Interviewer: The target is a regulatory LuxR family protein from Nocardia: MSVDSISLDRVDSQVLAQLCSGVKDETAAREMDVSVRTYRRYVARILRILNAKSRFQAGIKVAELGLVDIG

The starting binder is a nanobody, numbered sequentially along its chain: QVQLQESGGGTVQPGGSLKLSCSAAPEITDRVNGMGWFRQAPGQEREFVAGILLHFGKTYYADSVKGRFTISRDNAMNAVYLQMNSVKAEDTAVYYCAASSRLTPLITEREYDYWGQGTQVTVSS

The two are predicted to dock like this:
Amino acid sequence: MSVDSISLDRVDSQVLAQLCSGVKDETAAREMDVSVRTYRRYVARILRILNAKSRFQAGIKVAELGLVDIG
Amino acid sequence: QVQLQESGGGTVQPGGSLKLSCSAAPEITDRVNGMGWFRQAPGQEREFVAGILLHFGKTYYADSVKGRFTISRDNAMNAVYLQMNSVKAEDTAVYYCAASSRLTPLITEREYDYWGQGTQVTVSS
């Protein structure tokens, strides 16, 4: 699937941004005031939305969309 | 109902500074992933100025304002600001706040779903 843009609600956008920032799951969950289990469930949902097989692949797709700077 | 509310417009001298603010109404905040500023001078097409992806923090600028204008967001991610420094006569325009439901580079009008009513910025001596 060609993903030229995506629409996510605020929670999913926050989760995706946290994944791409490189913070640990525990830190991201604390910042969102949810359990690590809940946070990981949100991550799984994001991977399905992006049709990504892993967090690494999700990061590649985000970069291809131009949403982050790749140094 | 007002979905985006701009403030901070006014008259400023060349070389001076001005800060614009825009807040998103609560009924749209769950759908807004980015916000930005456009401007329109009399007789001209509306042009992109700056945009920001609220959660990613990535910013976008028109070449004409790079190094002079800075877009930023509040901690709650419900508002954005445009700091205008070293202003020039050509910066005179109505400035529009806009918001997008999309996670995409925010550099064209088609990426934005919500629009404010605009605030006048006049650069004059």

Designer: All structures and binding effects here are computational predictions, with no experimental measurements behind them.

Interviewer: The first trial combines K58R in CDR2 with R102Q, L103F and T104P in CDR3. Binder K58 lies against target G66 to V68 and salt-bridges D69. R102 grazes target S5 to S7, T104 touches S5, and L103 nestles against I6, L8 and L67, with a backbone hydrogen bond to I6. Gain, loss or wash?

Designer: A predicted loss, so the start remains the baseline. No reliable pose emerges, and no single substitution can be blamed.

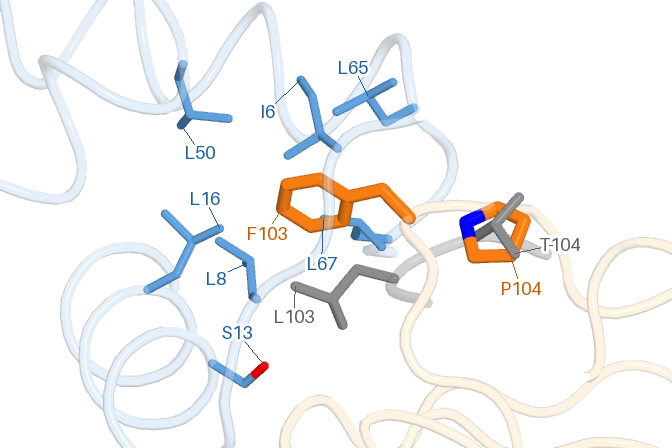
L103F and T104P near target I6, L8 and L67, with old side chains gray, new ones orange and target residues blue. In every panel, a dashed line is a polar contact in that particular model; only those that persist from model to model count as bonds in the text.

Interviewer: In CDR2, F56 covers target L16, A17, C20, V62, L67 and V68. Does F56G weaken binding?

Designer: Yes, it is predicted to be far weaker, with no dependable pose. Glycine probably leaves that hydrophobic patch uncovered.

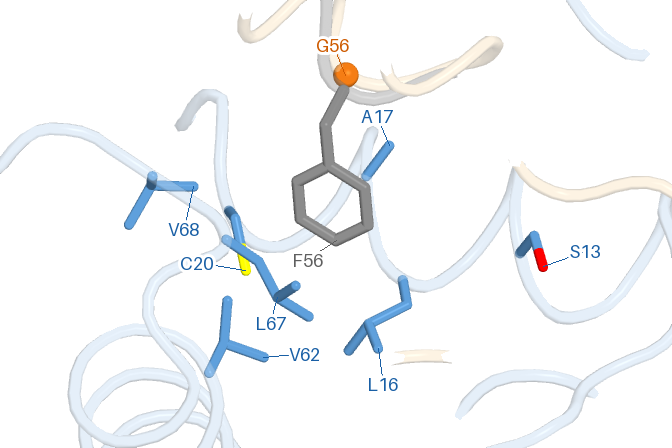
F56G laid onto the earlier pose, near target L16, A17, C20, V62, L67 and V68.

Interviewer: Rate T29A and V32I in CDR1, plus S101R and Y112F in CDR3. T29 brushes target R10, S101's backbone hydrogen-bonds to S7, and the others make no lasting contact.

Designer: Neutral in the prediction, so none is kept. Binder A29 and A76 gain backbone bonds to target R10, and T104 bonds to D4, but R101 loses the S7 bond. These changes may offset each other.

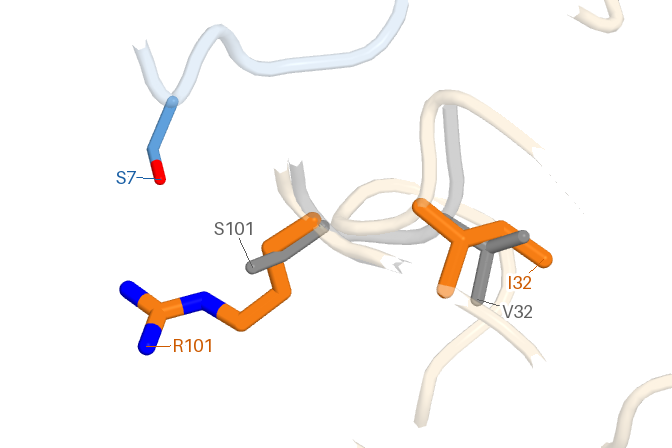
S101R and V32I, shown with target S7.

Interviewer: H55, in CDR2, rests against target R10, S13 and Q14. How does H55Q alter the interaction?

Designer: The predicted interaction is enhanced, making this the baseline. Q55 keeps target S13 and Q14 but leaves R10, while binder K58 comes off G66. A flexible amide may suit this polar helix surface better than a ring.

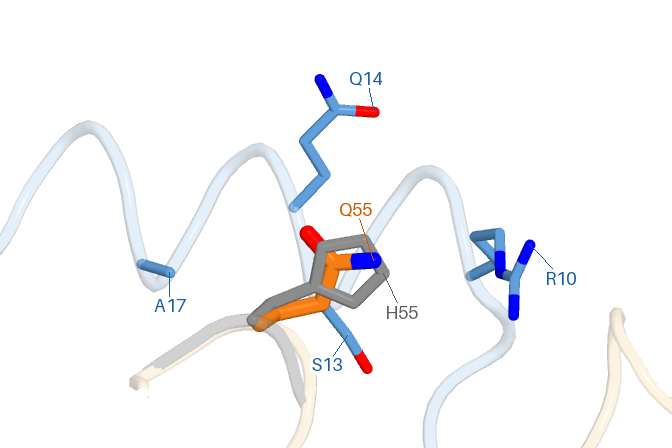
H55Q beside target R10, S13, Q14 and A17.

Interviewer: T29's backbone now hydrogen-bonds to target R10. Suppose we introduce T29Y. What happens to binding?

Designer: Predicted binding decreases. Y29 keeps the bond and leans on R10, but binder D30 and framework residues M77 and N78 lose their bonds to that arginine. The ring seems to disrupt more than it adds.

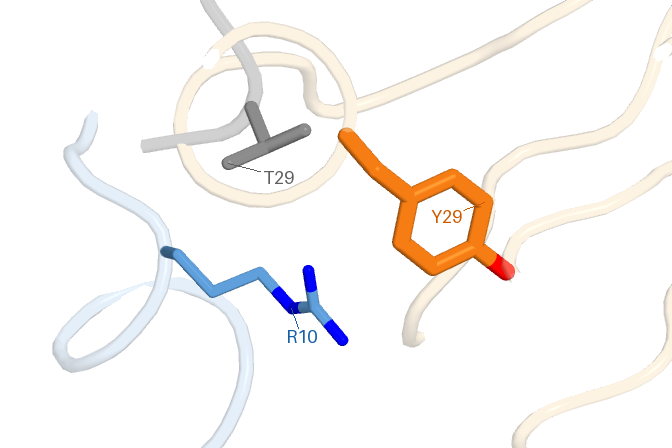
T29Y next to target R10.

Interviewer: What if we go with D30S, F56G, S101T and L103Q? The backbones of D30 and S101 bond to target R10 and S7 respectively, while F56 and L103 cover hydrophobic residues.

Designer: Modelled binding gets much weaker, without a trustworthy pose. F56G was very damaging alone and could account for this, so the others can't be judged.

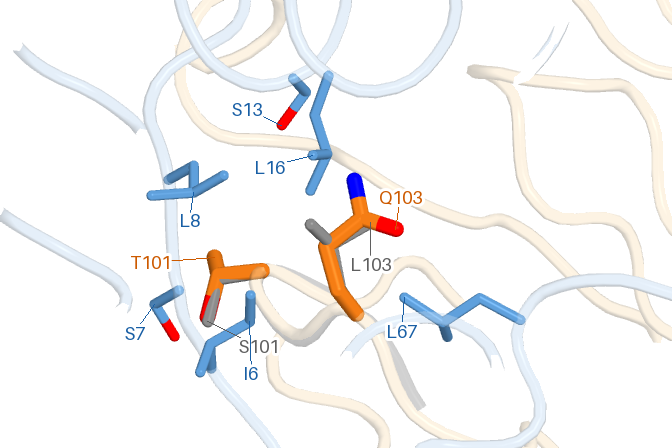
L103Q and S101T laid onto the earlier pose, near target I6, S7, L8 and L67.

Interviewer: A quick check on L103W, where leucine fits against target I6, L8 and L67. Gain, loss or wash?

Designer: A large predicted loss, and the pose becomes uncertain. Tryptophan is hydrophobic too, but probably too bulky for this space.

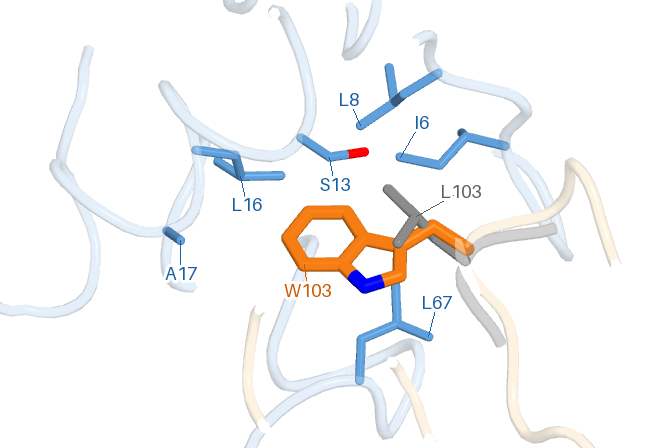
L103W among target I6, L8, L16 and L67.

Interviewer: Take K58R with S101N, P105R and E111V in CDR3. K58 touches target V68 and salt-bridges D69, S101's backbone bonds to S7, P105 meets G66, and E111 has no stable contact. Is binding weaker?

Designer: No, it is predicted to be far stronger, and all four enter the baseline. R58 retains the salt bridge and also reaches target L67. N101 and R105 preserve the old contacts, and V111 makes no steady ones. Arginine's broader reach may help, but no substitution can take the credit alone.

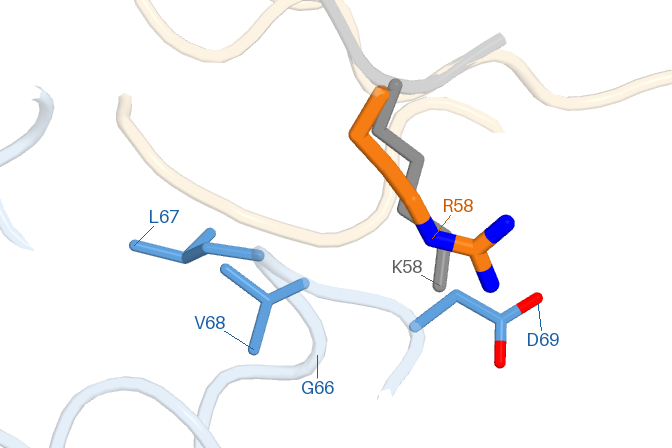
K58R alongside target G66, L67, V68 and D69.

Interviewer: Y60, in CDR2, hydrogen-bonds to the backbone of target G66. Rate Y60F: helps, hurts or neutral?

Designer: It helps in the prediction and joins the baseline. F60 only skims target G66 and binder F56 loses V62, but R58 gains hydrogen bonds to the G66 and V68 backbone. Removing the hydroxyl may let arginine take over as the donor.

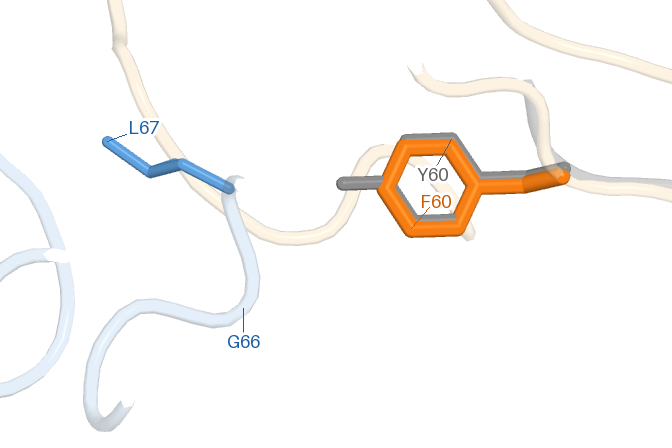
Y60F near target G66 and L67.

Interviewer: L53, also in CDR2, sits against target L67. How does L53R alter the interaction?

Designer: The computed interaction is greatly diminished, with no credible pose. A long, charged side chain is probably a poor replacement in a leucine-to-leucine contact.

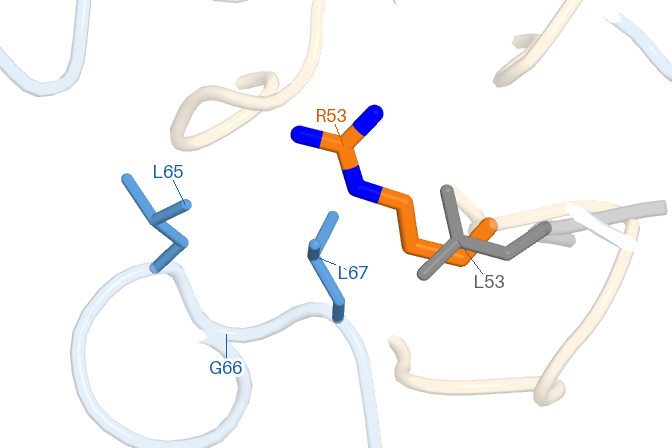
L53R near target L65, G66 and L67.

Interviewer: Q55 contacts target S13 and Q14. Suppose we introduce the reversal, Q55H. What happens?

Designer: Predicted binding decreases, although H55 regains target R10 and binder F56 regains V62. Glutamine is favored in both backgrounds, so extra contacts need not mean a better fit.

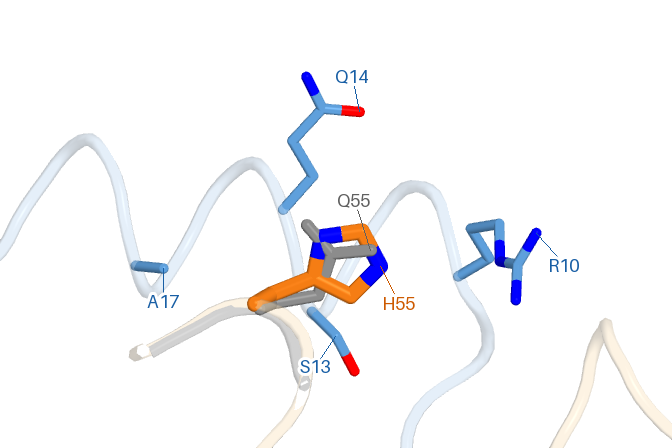
Q55H beside target R10, S13, Q14 and A17.

Interviewer: What if we go with L103Y, again replacing the leucine against target I6, L8 and L67?

Designer: Binding is expected to get much weaker, and no convincing pose appears. Together with the tryptophan result, this suggests the site has little room for large rings.

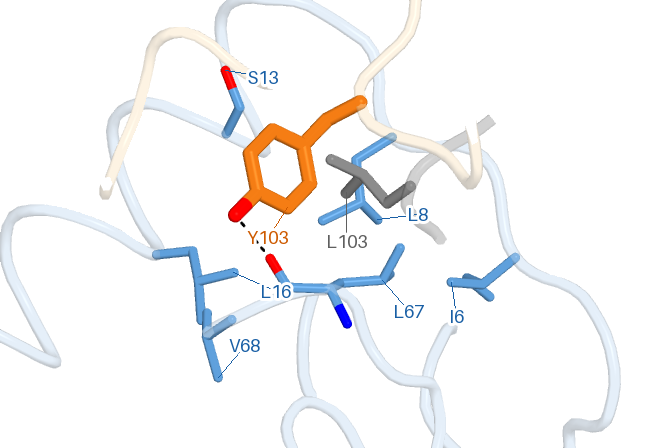
L103Y among target I6, L8, L16 and L67.

Interviewer: And L53P, at the leucine touching target L67? Gain, loss or wash?

Designer: A large predicted loss. P53 makes no lasting contact, binder D30 loses its bond to target R10, and Q55 leaves Q14. Gains elsewhere, including an R58 salt bridge to target D69, don't compensate. Like arginine, proline probably can't replace leucine's packing, and it may also distort the loop.

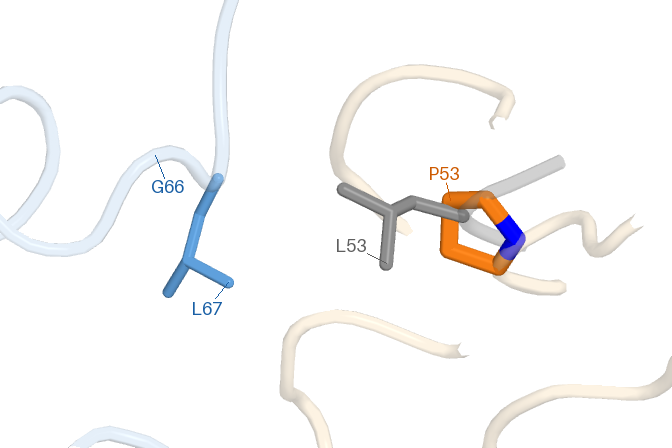
L53P near target G66 and L67.

Interviewer: R31, in CDR1, only grazes target L8. Does R31S weaken binding?

Designer: No, predicted binding is about the same, and the baseline stays. Serine grazes L8 too, so this side chain appears to contribute little.

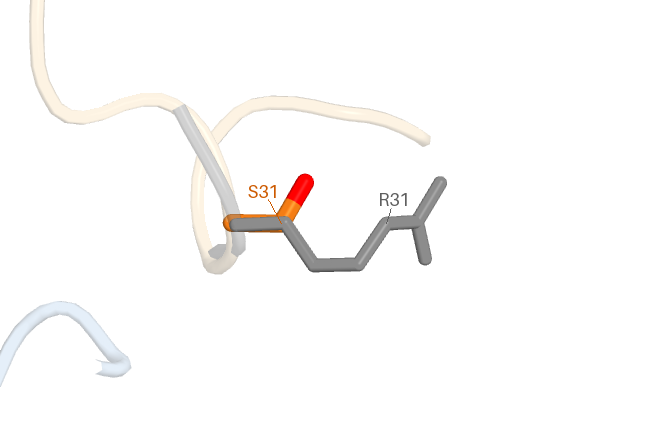
R31S, with no target residue close enough to be drawn.

Interviewer: R58 hydrogen-bonds to the backbone of target G66 and V68 and lies along L67 to D69. Rate R58Y.

Designer: It hurts badly in the prediction. Y58 still touches target L67 and V68 but loses those bonds and D69. Binder F56 slips off L67 and V68, and N101 loses its S7 bond, despite new contacts from F60, L103 and R105. Tyrosine apparently can't match arginine's hydrogen-bond donors and positive charge.

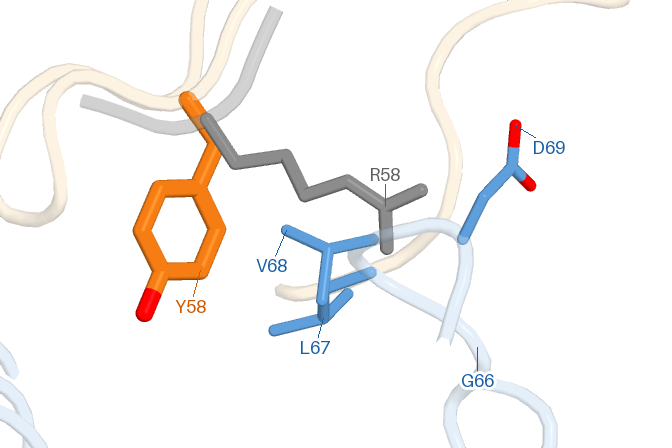
R58Y alongside target G66, L67, V68 and D69.

Interviewer: N101's backbone bonds to target S7. How does N101S alter the interaction?

Designer: It leaves the predicted interaction essentially unaltered, so N101 stays. Serine makes the same backbone bond, suggesting that S101N contributed little to the earlier combined gain.

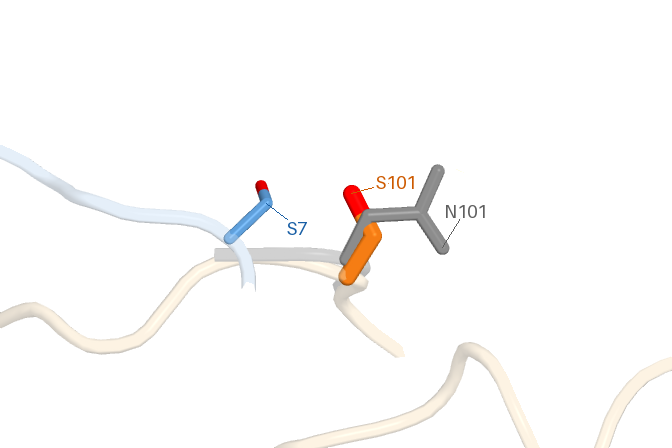
N101S beside target S7.

Interviewer: N33, in CDR1, hydrogen-bonds to target S13 and the backbone of L8. Suppose we introduce N33D. What happens?

Designer: Predicted binding decreases. Both bonds persist and binder F56 regains target V62, so the contacts don't explain it. A negative charge near target D9 may be unfavorable.

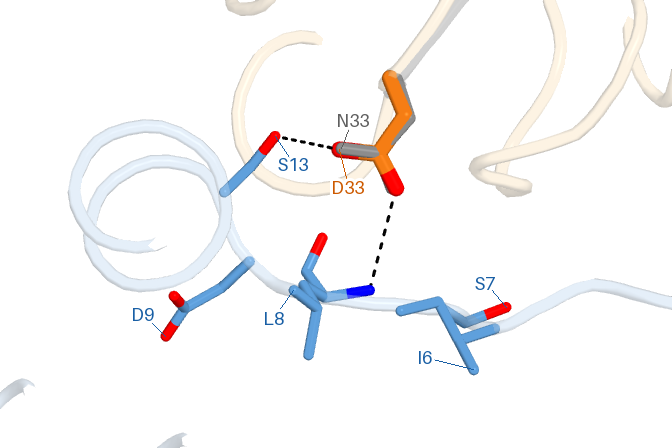
N33D near target L8, D9 and S13.

Interviewer: Which design comes out best overall?

Designer: The one carrying H55Q, K58R, Y60F, S101N, P105R and E111V. It is predicted to bind far better than the start, with a confidently modelled interface: QVQLQESGGGTVQPGGSLKLSCSAAPEITDRVNGMGWFRQAPGQEREFVAGILLQFGRTFYADSVKGRFTISRDNAMNAVYLQMNSVKAEDTAVYYCAASNRLTRLITERVYDYWGQGTQVTVSS

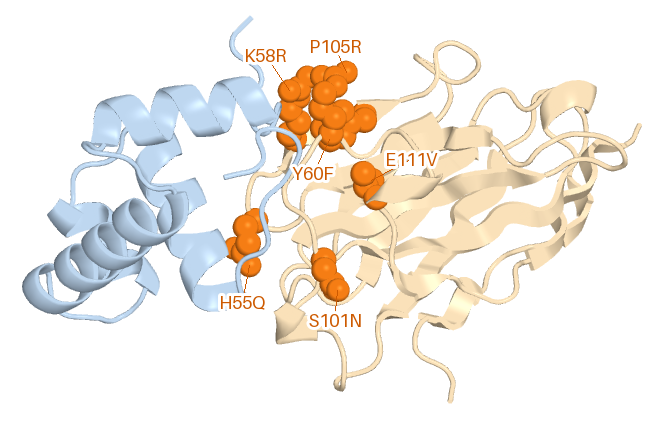
The final complex, with the target pale blue, the binder pale orange and side chains that differ from the start as orange spheres.

Interviewer: What does this target want from a binder?

Designer: The predictions favor well-fitted hydrophobic side chains around target L67: phenylalanine at binder position 56, and leucines at 53 and 103. They favor arginine at 58 to bond with the backbone of target G66 and V68, with phenylalanine nearby at 60. Neutral amides suit 33 and 55, facing target S13. Backbone bonds from CDR3 to target I6 and S7, and bonds from CDR1 and the framework to R10, appear worth preserving, while positions 31 and 101 tolerate serine.

They disfavor glycine at 56, large aromatics at 103, arginine or proline at 53, tyrosine at 29 or 58, histidine at 55 and aspartate at 33.